# A nanobody against a BD-FAE-like protein from Bacteroidota

The surface that the nanobody covered was made mostly of loops. It included a glycine-rich stretch, a polar patch with acidic side chains, and a helix bearing hydrophobic ones, all belonging to the target, a BD-FAE-like domain-containing protein from Bacteroidota.

Target sequence, possibly one domain of the protein: MSDVAYGPDARQKMDVYLPEGRTSGTPVVVLLHGGGFVAGDKSDIAAPSRQLSEKGYVVLNMNYRLVDTAGILQTPIVHKPSAVRITEQLQDIKLAVGVAAGKAAEWKIRVDRWAIAGHSAGATLAMLYAYTDVNADGRVKVAANWAGATDFSFQDESQFDQVDPRLVEIYYRAVGYEPVNANKLAYMAVSPYWVVSSGKGKATINIRPENNELFNMPDVSATLYEAFTNVLNSKNIPNRYIEIAGADHGFSQPGNWDKVITETDIFFREEL

Starting nanobody: EVQLVESGGGLVQAGGSLRLSCVASGIPFFDGSMAWYRQPPGNERDWVATITGSKTQYADSVKGRFTVSRDNAKNTLYLQMNSLEPEDTATYYCWDSYWKIWGQGTLVTVSS

Residues are numbered sequentially along each chain, not by an antibody scheme. All structures and effects came from computation, and none from experiment. Each candidate was made from, and compared with, the best design so far, called the parent.

1. The first candidate had two mutations in the nanobody's CDR1: proline in place of Gly26 and alanine in place of Gly32. These glycines had only grazed the target's Leu73 and Glu213, respectively. Predicted affinity was lower, and no reliable binding arrangement emerged. The loop may have needed glycine's backbone freedom, though the pair could not show at which position.

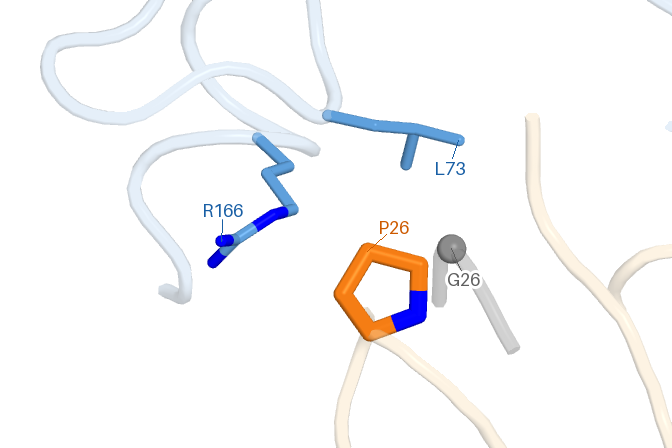
Proline in place of Gly26 near target Leu73 and Arg166, with the old side chain gray, the new one orange and target residues blue. In every panel, a dashed line is a polar contact in that particular model; the discussion ignores those that don't recur across predictions.

2. In CDR3, phenylalanine went in place of Tyr98, which had packed against the target's Leu167 and Pro218 and hydrogen-bonded to its Tyr171. The mutation was predicted to be tolerated, with about the same affinity, and the parent was retained. The new ring lay against target Gly36 and Phe215, suggesting that nonpolar packing could make up for the missing hydroxyl.

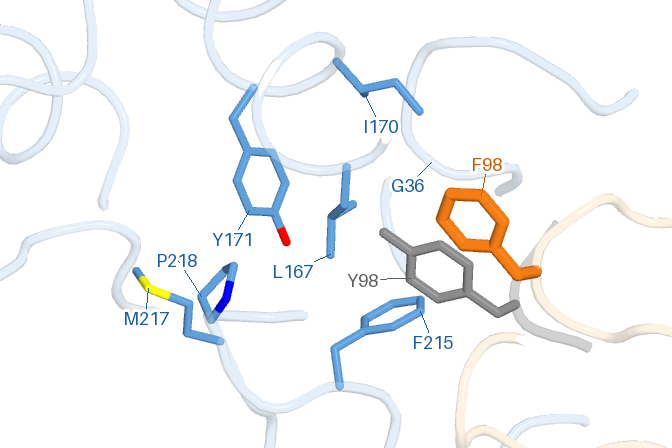
Phenylalanine in place of Tyr98, with target Gly36, Leu167, Tyr171, Phe215 and Pro218.

3. Next came aspartate in place of Ser33, a CDR1 residue whose backbone had hydrogen-bonded to target Glu213. This candidate was predicted to bind more weakly, and its placement was uncertain. Repulsion was a likely cause, since the new negative charge would have sat near the target's Glu213 and Asp248.

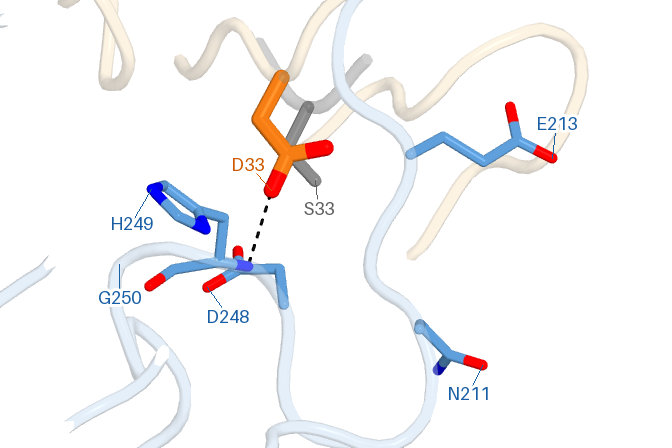
Aspartate in place of Ser33, with target Glu213, Asp248 and His249.

4. Lysine was put in place of Thr50 in CDR2, where threonine had both packed against and hydrogen-bonded to target Asp248. The mutation was predicted to be damaging, and the complex could not be modelled with confidence. Opposite charges can attract, but lysine was probably too long for a spot where a short side chain already reached the aspartate.

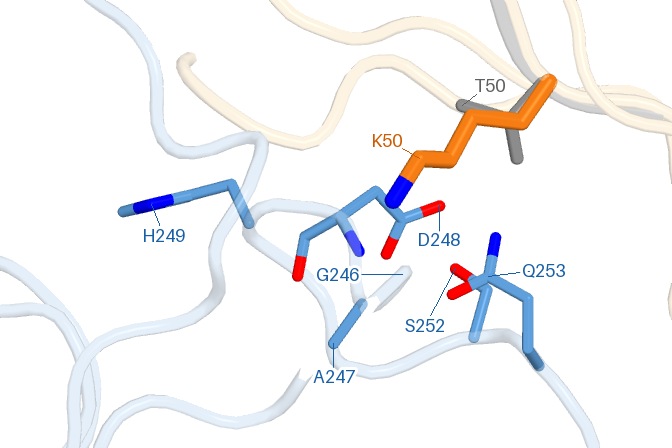
Lysine in place of Thr50, laid onto the parent's pose, with target Asp248, His249 and Ser252.

5. Proline in place of Gly26, which had brushed target Leu73, was then tried alone. Predicted affinity fell, with no dependable pose. Proline was thus unfavorable even without Ala32, perhaps because its ring restricted the start of CDR1.

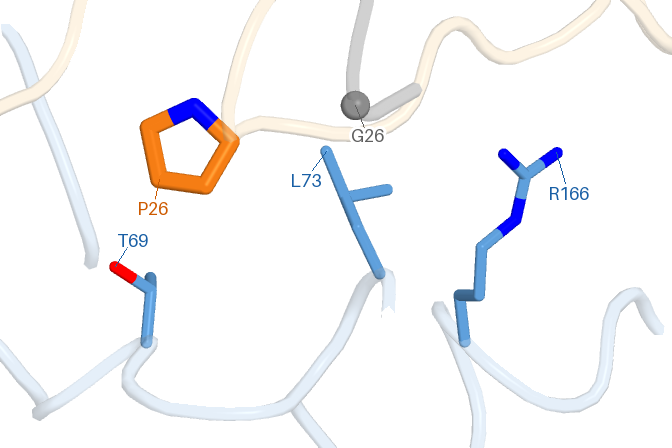
Proline in place of Gly26, with target Thr69, Leu73 and Arg166.

6. This candidate had aspartate in place of Thr52, a CDR2 residue in light contact with the target's Asn211, Asn212 and Asp248. Weaker binding was predicted, and the nanobody found no convincing position. As at position 33, an added carboxylate may have been repelled by the acidic patch.

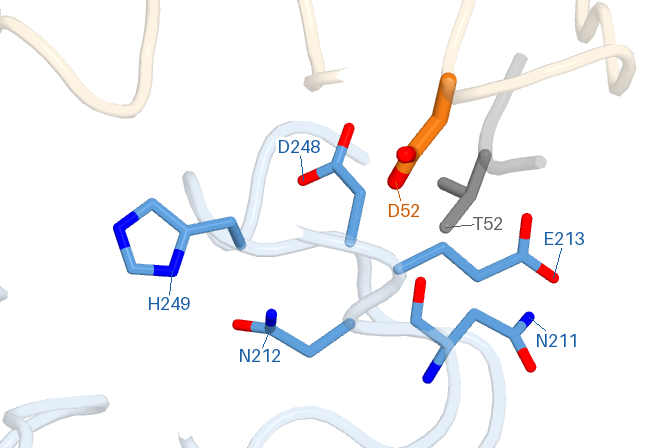
Aspartate in place of Thr52, with target Asn211, Asn212, Glu213 and Asp248.

7. Two CDR3 mutations were combined: alanine in place of Ser97 and phenylalanine in place of Tyr98. The serine had hydrogen-bonded to target Glu213 and packed on His249, while the tyrosine had met target Leu167, Pro218 and Tyr171. Predicted affinity was higher, and this candidate became the parent. Ala97 still rested on His249. Phe98 packed on target Gly36 and Leu214 and formed backbone-to-backbone hydrogen bonds with Gly35 and Gly36, and the nanobody's Ser33 gained a bond to the backbone of His249. Because Phe98 alone had been neutral, the gain seemed to need Ala97, alone or in partnership, possibly to let CDR3 settle against the glycine-rich loop.

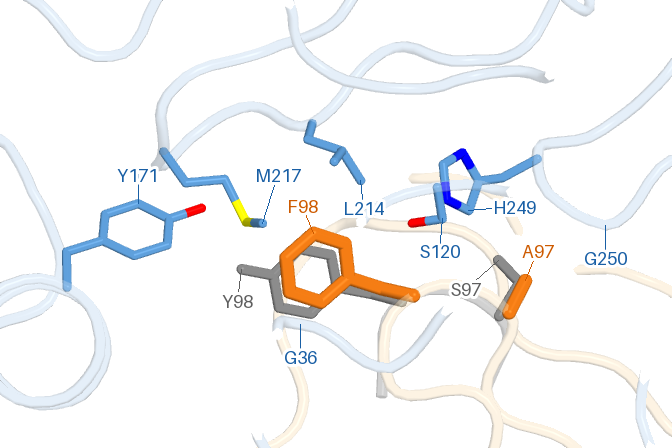
Alanine in place of Ser97 and phenylalanine in place of Tyr98, with target Gly36, Tyr171, Leu214 and His249.

8. Methionine was introduced in place of Gln57, whose CDR2 position had supplied a hydrogen bond to the backbone of target Gly246. The candidate was predicted to bind more weakly. Methionine packed against target Asn211, Gly246 and Gln253, but that apparently did not replace the polar bond. Elsewhere, the nanobody's Ser33 lost its bond to His249, Phe98 its bond to Gly35, and Trp99 its packing on Gly36.

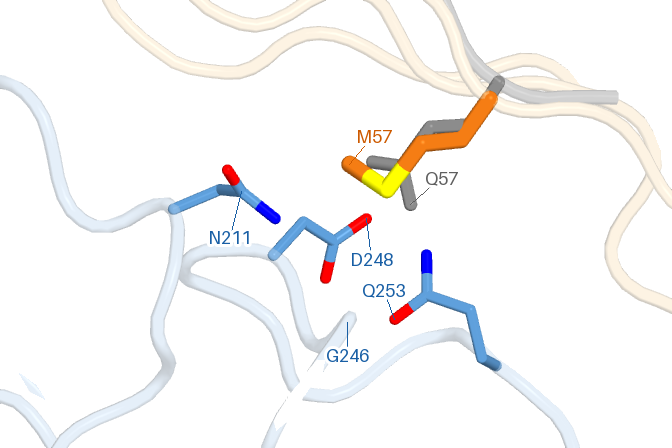
Methionine in place of Gln57, with target Asn211, Gly246 and Gln253.

9. In CDR1, tyrosine stood in place of Phe30, which had packed on the target's Asp164 and Leu167. Predicted affinity was far lower, and no trustworthy pose was obtained. The only addition was a hydroxyl, which may have lacked room or a partner among the nearby hydrophobic side chains.

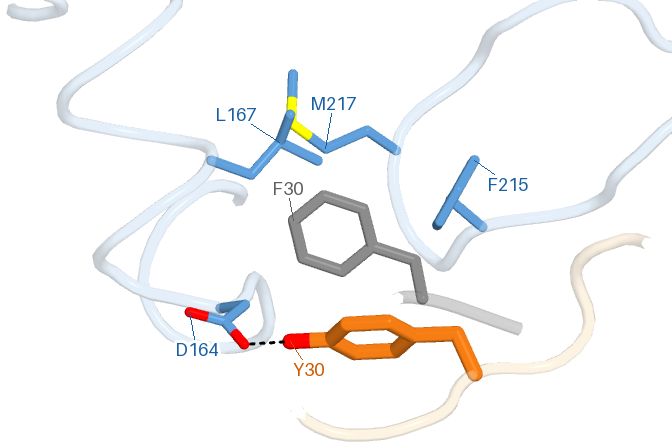
Tyrosine in place of Phe30, with target Asp164, Leu167, Phe215 and Met217.

10. Serine went in place of Lys100 in CDR3. The lysine had packed on the target's Gly34, Gly35 and His119 and hydrogen-bonded to that histidine. The mutation was predicted to be advantageous and was carried forward. Serine made only light contact with target Gly34, Gly35, Gly40 and Asp44. The nanobody's Gln57 regained a bond to Asn211 and its Trp95 moved its packing from Asp44 to Gly250, while the bonds from Ser33 to His249 and Phe98 to Gly35 were lost. The gain may have come from no longer confining a long, charged side chain beside the glycine-rich loop.

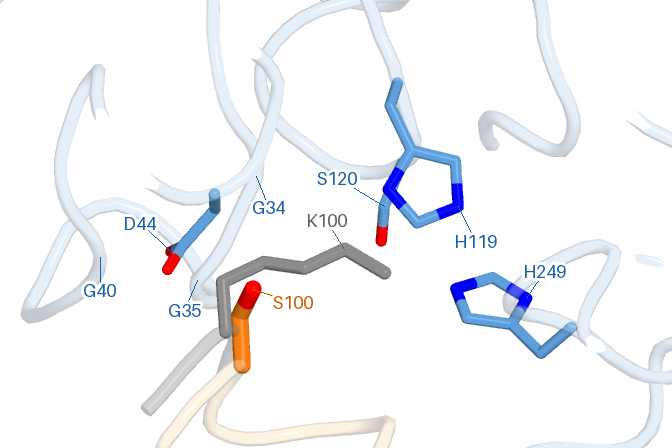
Serine in place of Lys100, with target Gly34, Gly35, Asp44 and His119.

11. Methionine in place of Gln57 was tried on this new parent, in which the glutamine had hydrogen-bonded to both target Asn211 and the Gly246 backbone. Once more, predicted affinity was lower. Methionine packed on target Asn211 and Asp248 without replacing either bond. The same result in different parents suggested that this position needed a polar group.

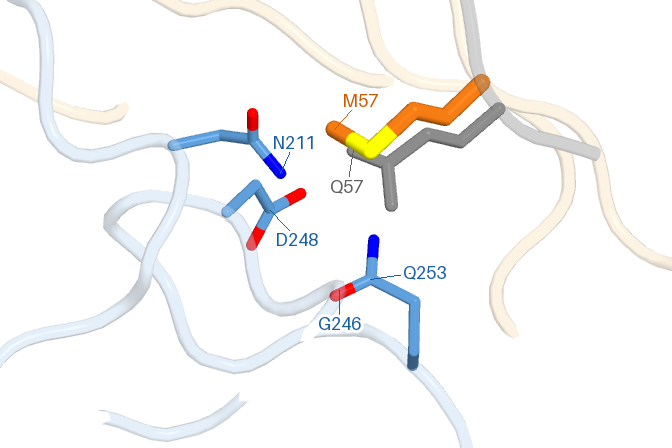
Methionine in place of Gln57, with target Asn211, Gly246 and Asp248.

12. Asparagine was put in place of Ser100, which had sat loosely by the target's Gly34, Gly35, Gly40 and Asp44. This candidate was predicted to bind much more weakly. Yet asparagine packed on Gly34 and Gly35 and hydrogen-bonded to Asp44 and the Gly34 backbone, while the nanobody's Gln57 lost its bond to Asn211. The contacts did not explain so large a drop, although the bulkier amide may have shifted the fit.

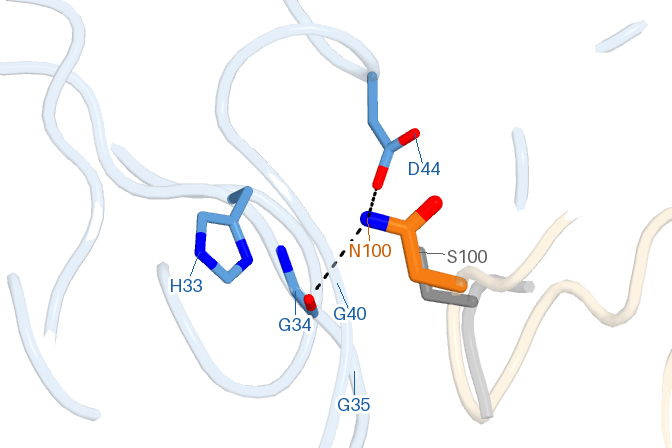
Asparagine in place of Ser100, with target Gly34, Gly35, Gly40 and Asp44.

13. This candidate paired alanine in place of Thr52 with glycine in place of Ser100. In the parent, the threonine had packed on target Glu213, and the serine had skimmed the glycine-rich loop and Asp44. The pair was predicted to be damaging. Ala52 only grazed Glu213, Gly100 kept faint contact with target Gly35, Gly40 and Asp44, and the bond from Gln57 to Asn211 disappeared. Reduced packing or a looser CDR3 could have been responsible, but neither mutation was tested alone.

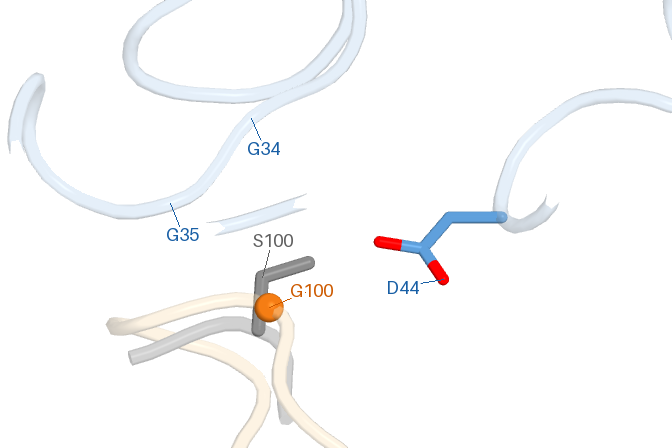
Glycine in place of Ser100, with target Gly34, Gly35 and Asp44.

14. CDR1 received isoleucine in place of Pro28 and alanine in place of Ser33. The proline had packed on target Arg166, and the serine had lightly touched target Glu213, Asp248 and His249. Predicted affinity went down. Ile28 packed on Asp164 as well as Arg166, while Ala33 remained in slight contact with Glu213 and His249. The cost might have lain in losing proline's rigidity, serine's hydroxyl, or both.

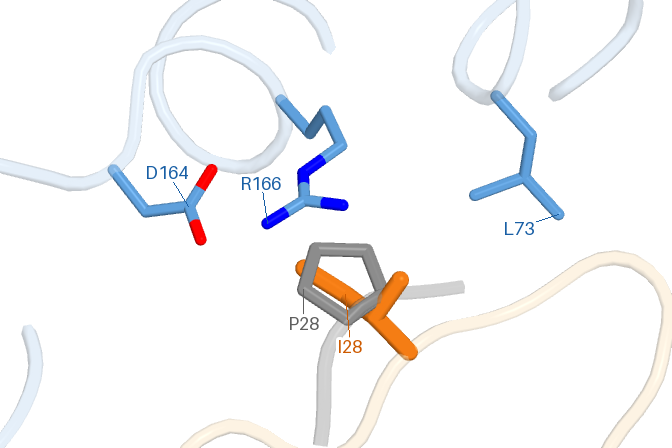
Isoleucine in place of Pro28, with target Leu73, Asp164 and Arg166.

15. Tyrosine was then tried in place of Pro28, the residue resting on target Arg166. The prediction was for weaker binding. Tyrosine also packed on Arg166, but the nanobody's Phe30 lost its packing on target Asp164. Proline may therefore have helped to shape CDR1 and position Phe30, a reading also consistent with the isoleucine candidate.

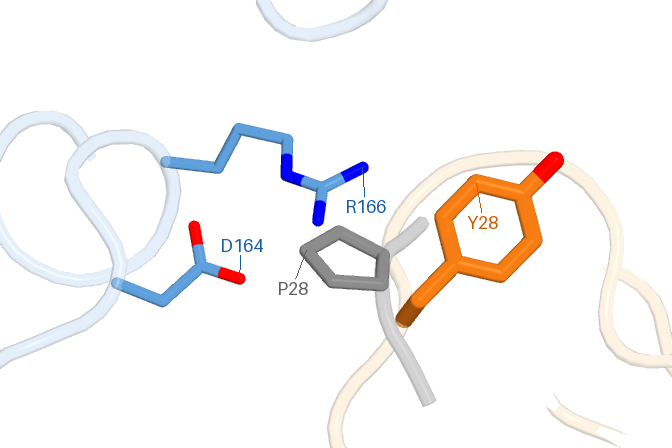
Tyrosine in place of Pro28, with target Asp164 and Arg166.

16. Isoleucine went in place of Phe29, a CDR1 residue with no consistent contact with the target. The candidate was predicted to bind more tightly and became the parent. Isoleucine made no lasting contact either, but the nanobody's Ser33 recovered its bond to the target's His249 backbone, and Trp99 gained packing on Gly36. The effect was presumably indirect, perhaps through the way CDR1 packed against the rest of the nanobody.

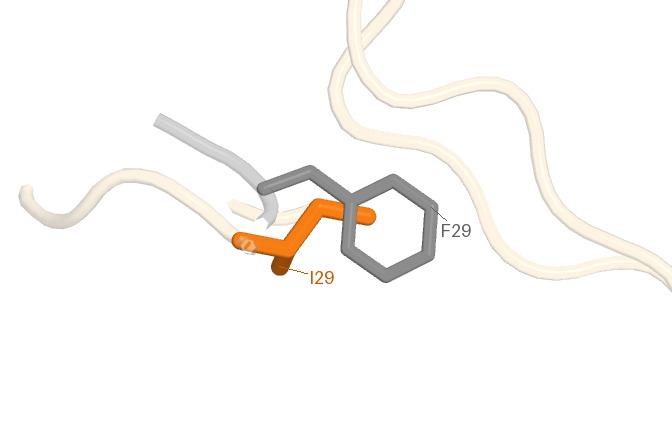
Isoleucine in place of Phe29, with no target residue close enough to be drawn.

That candidate was the best overall, carrying Ile29, Ala97, Phe98 and Ser100. Its predicted affinity was far higher than that of the starting nanobody, although the modelled interface was only moderately confident.

Final nanobody: EVQLVESGGGLVQAGGSLRLSCVASGIPIFDGSMAWYRQPPGNERDWVATITGSKTQYADSVKGRFTVSRDNAKNTLYLQMNSLEPEDTATYYCWDAFWSIWGQGTLVTVSS

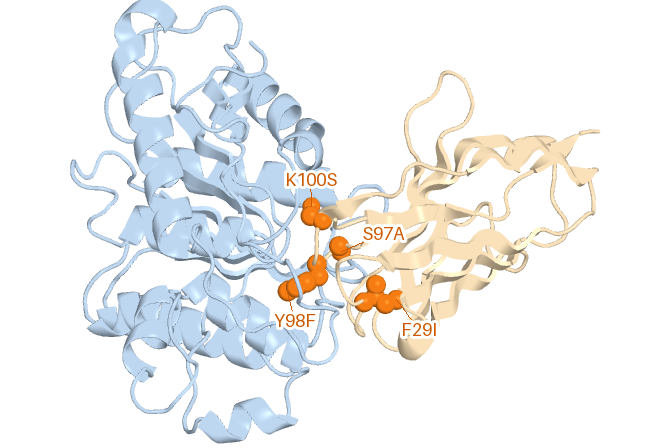
The whole final complex, with the target pale blue, the nanobody pale orange and the side chains that differ from the start as orange spheres.

So what did this target want from a binder? At its glycine-rich loop, the predictions favored a CDR3 with small residues flanking aromatic ones. Ala97 rested on target His249, Phe98 bonded to the Gly36 backbone and packed on Phe215, and Trp99 covered Gly36, Val38 and Ile170. At position 100, serine was preferred to lysine or asparagine, and in the final model it hydrogen-bonded to target Asp44, as did the nanobody's Trp102.

Toward the helix, the predictions favored Pro28 against target Leu73 and Arg166, and phenylalanine at position 30 against Asp164, Leu167 and Phe215, with isoleucine between them making no steady contact. At the polar patch, they favored uncharged hydrogen-bonding residues: Ser33 for the target's His249 backbone, Thr50 for Asp248, and Gln57 for Asn211 and Gly246. The nanobody's Lys55 also bonded to Asn211, and its framework Tyr37 and Trp47 engaged the loop around Ser252, though these were never varied.

The predictions argued against aspartate at nanobody positions 33 and 52, lysine at 50, methionine at 57, proline at 26, and tyrosine at 28 or 30. Above all, they favored side chains that suited the fit of the whole loop, since extra local contacts did not reliably raise predicted affinity.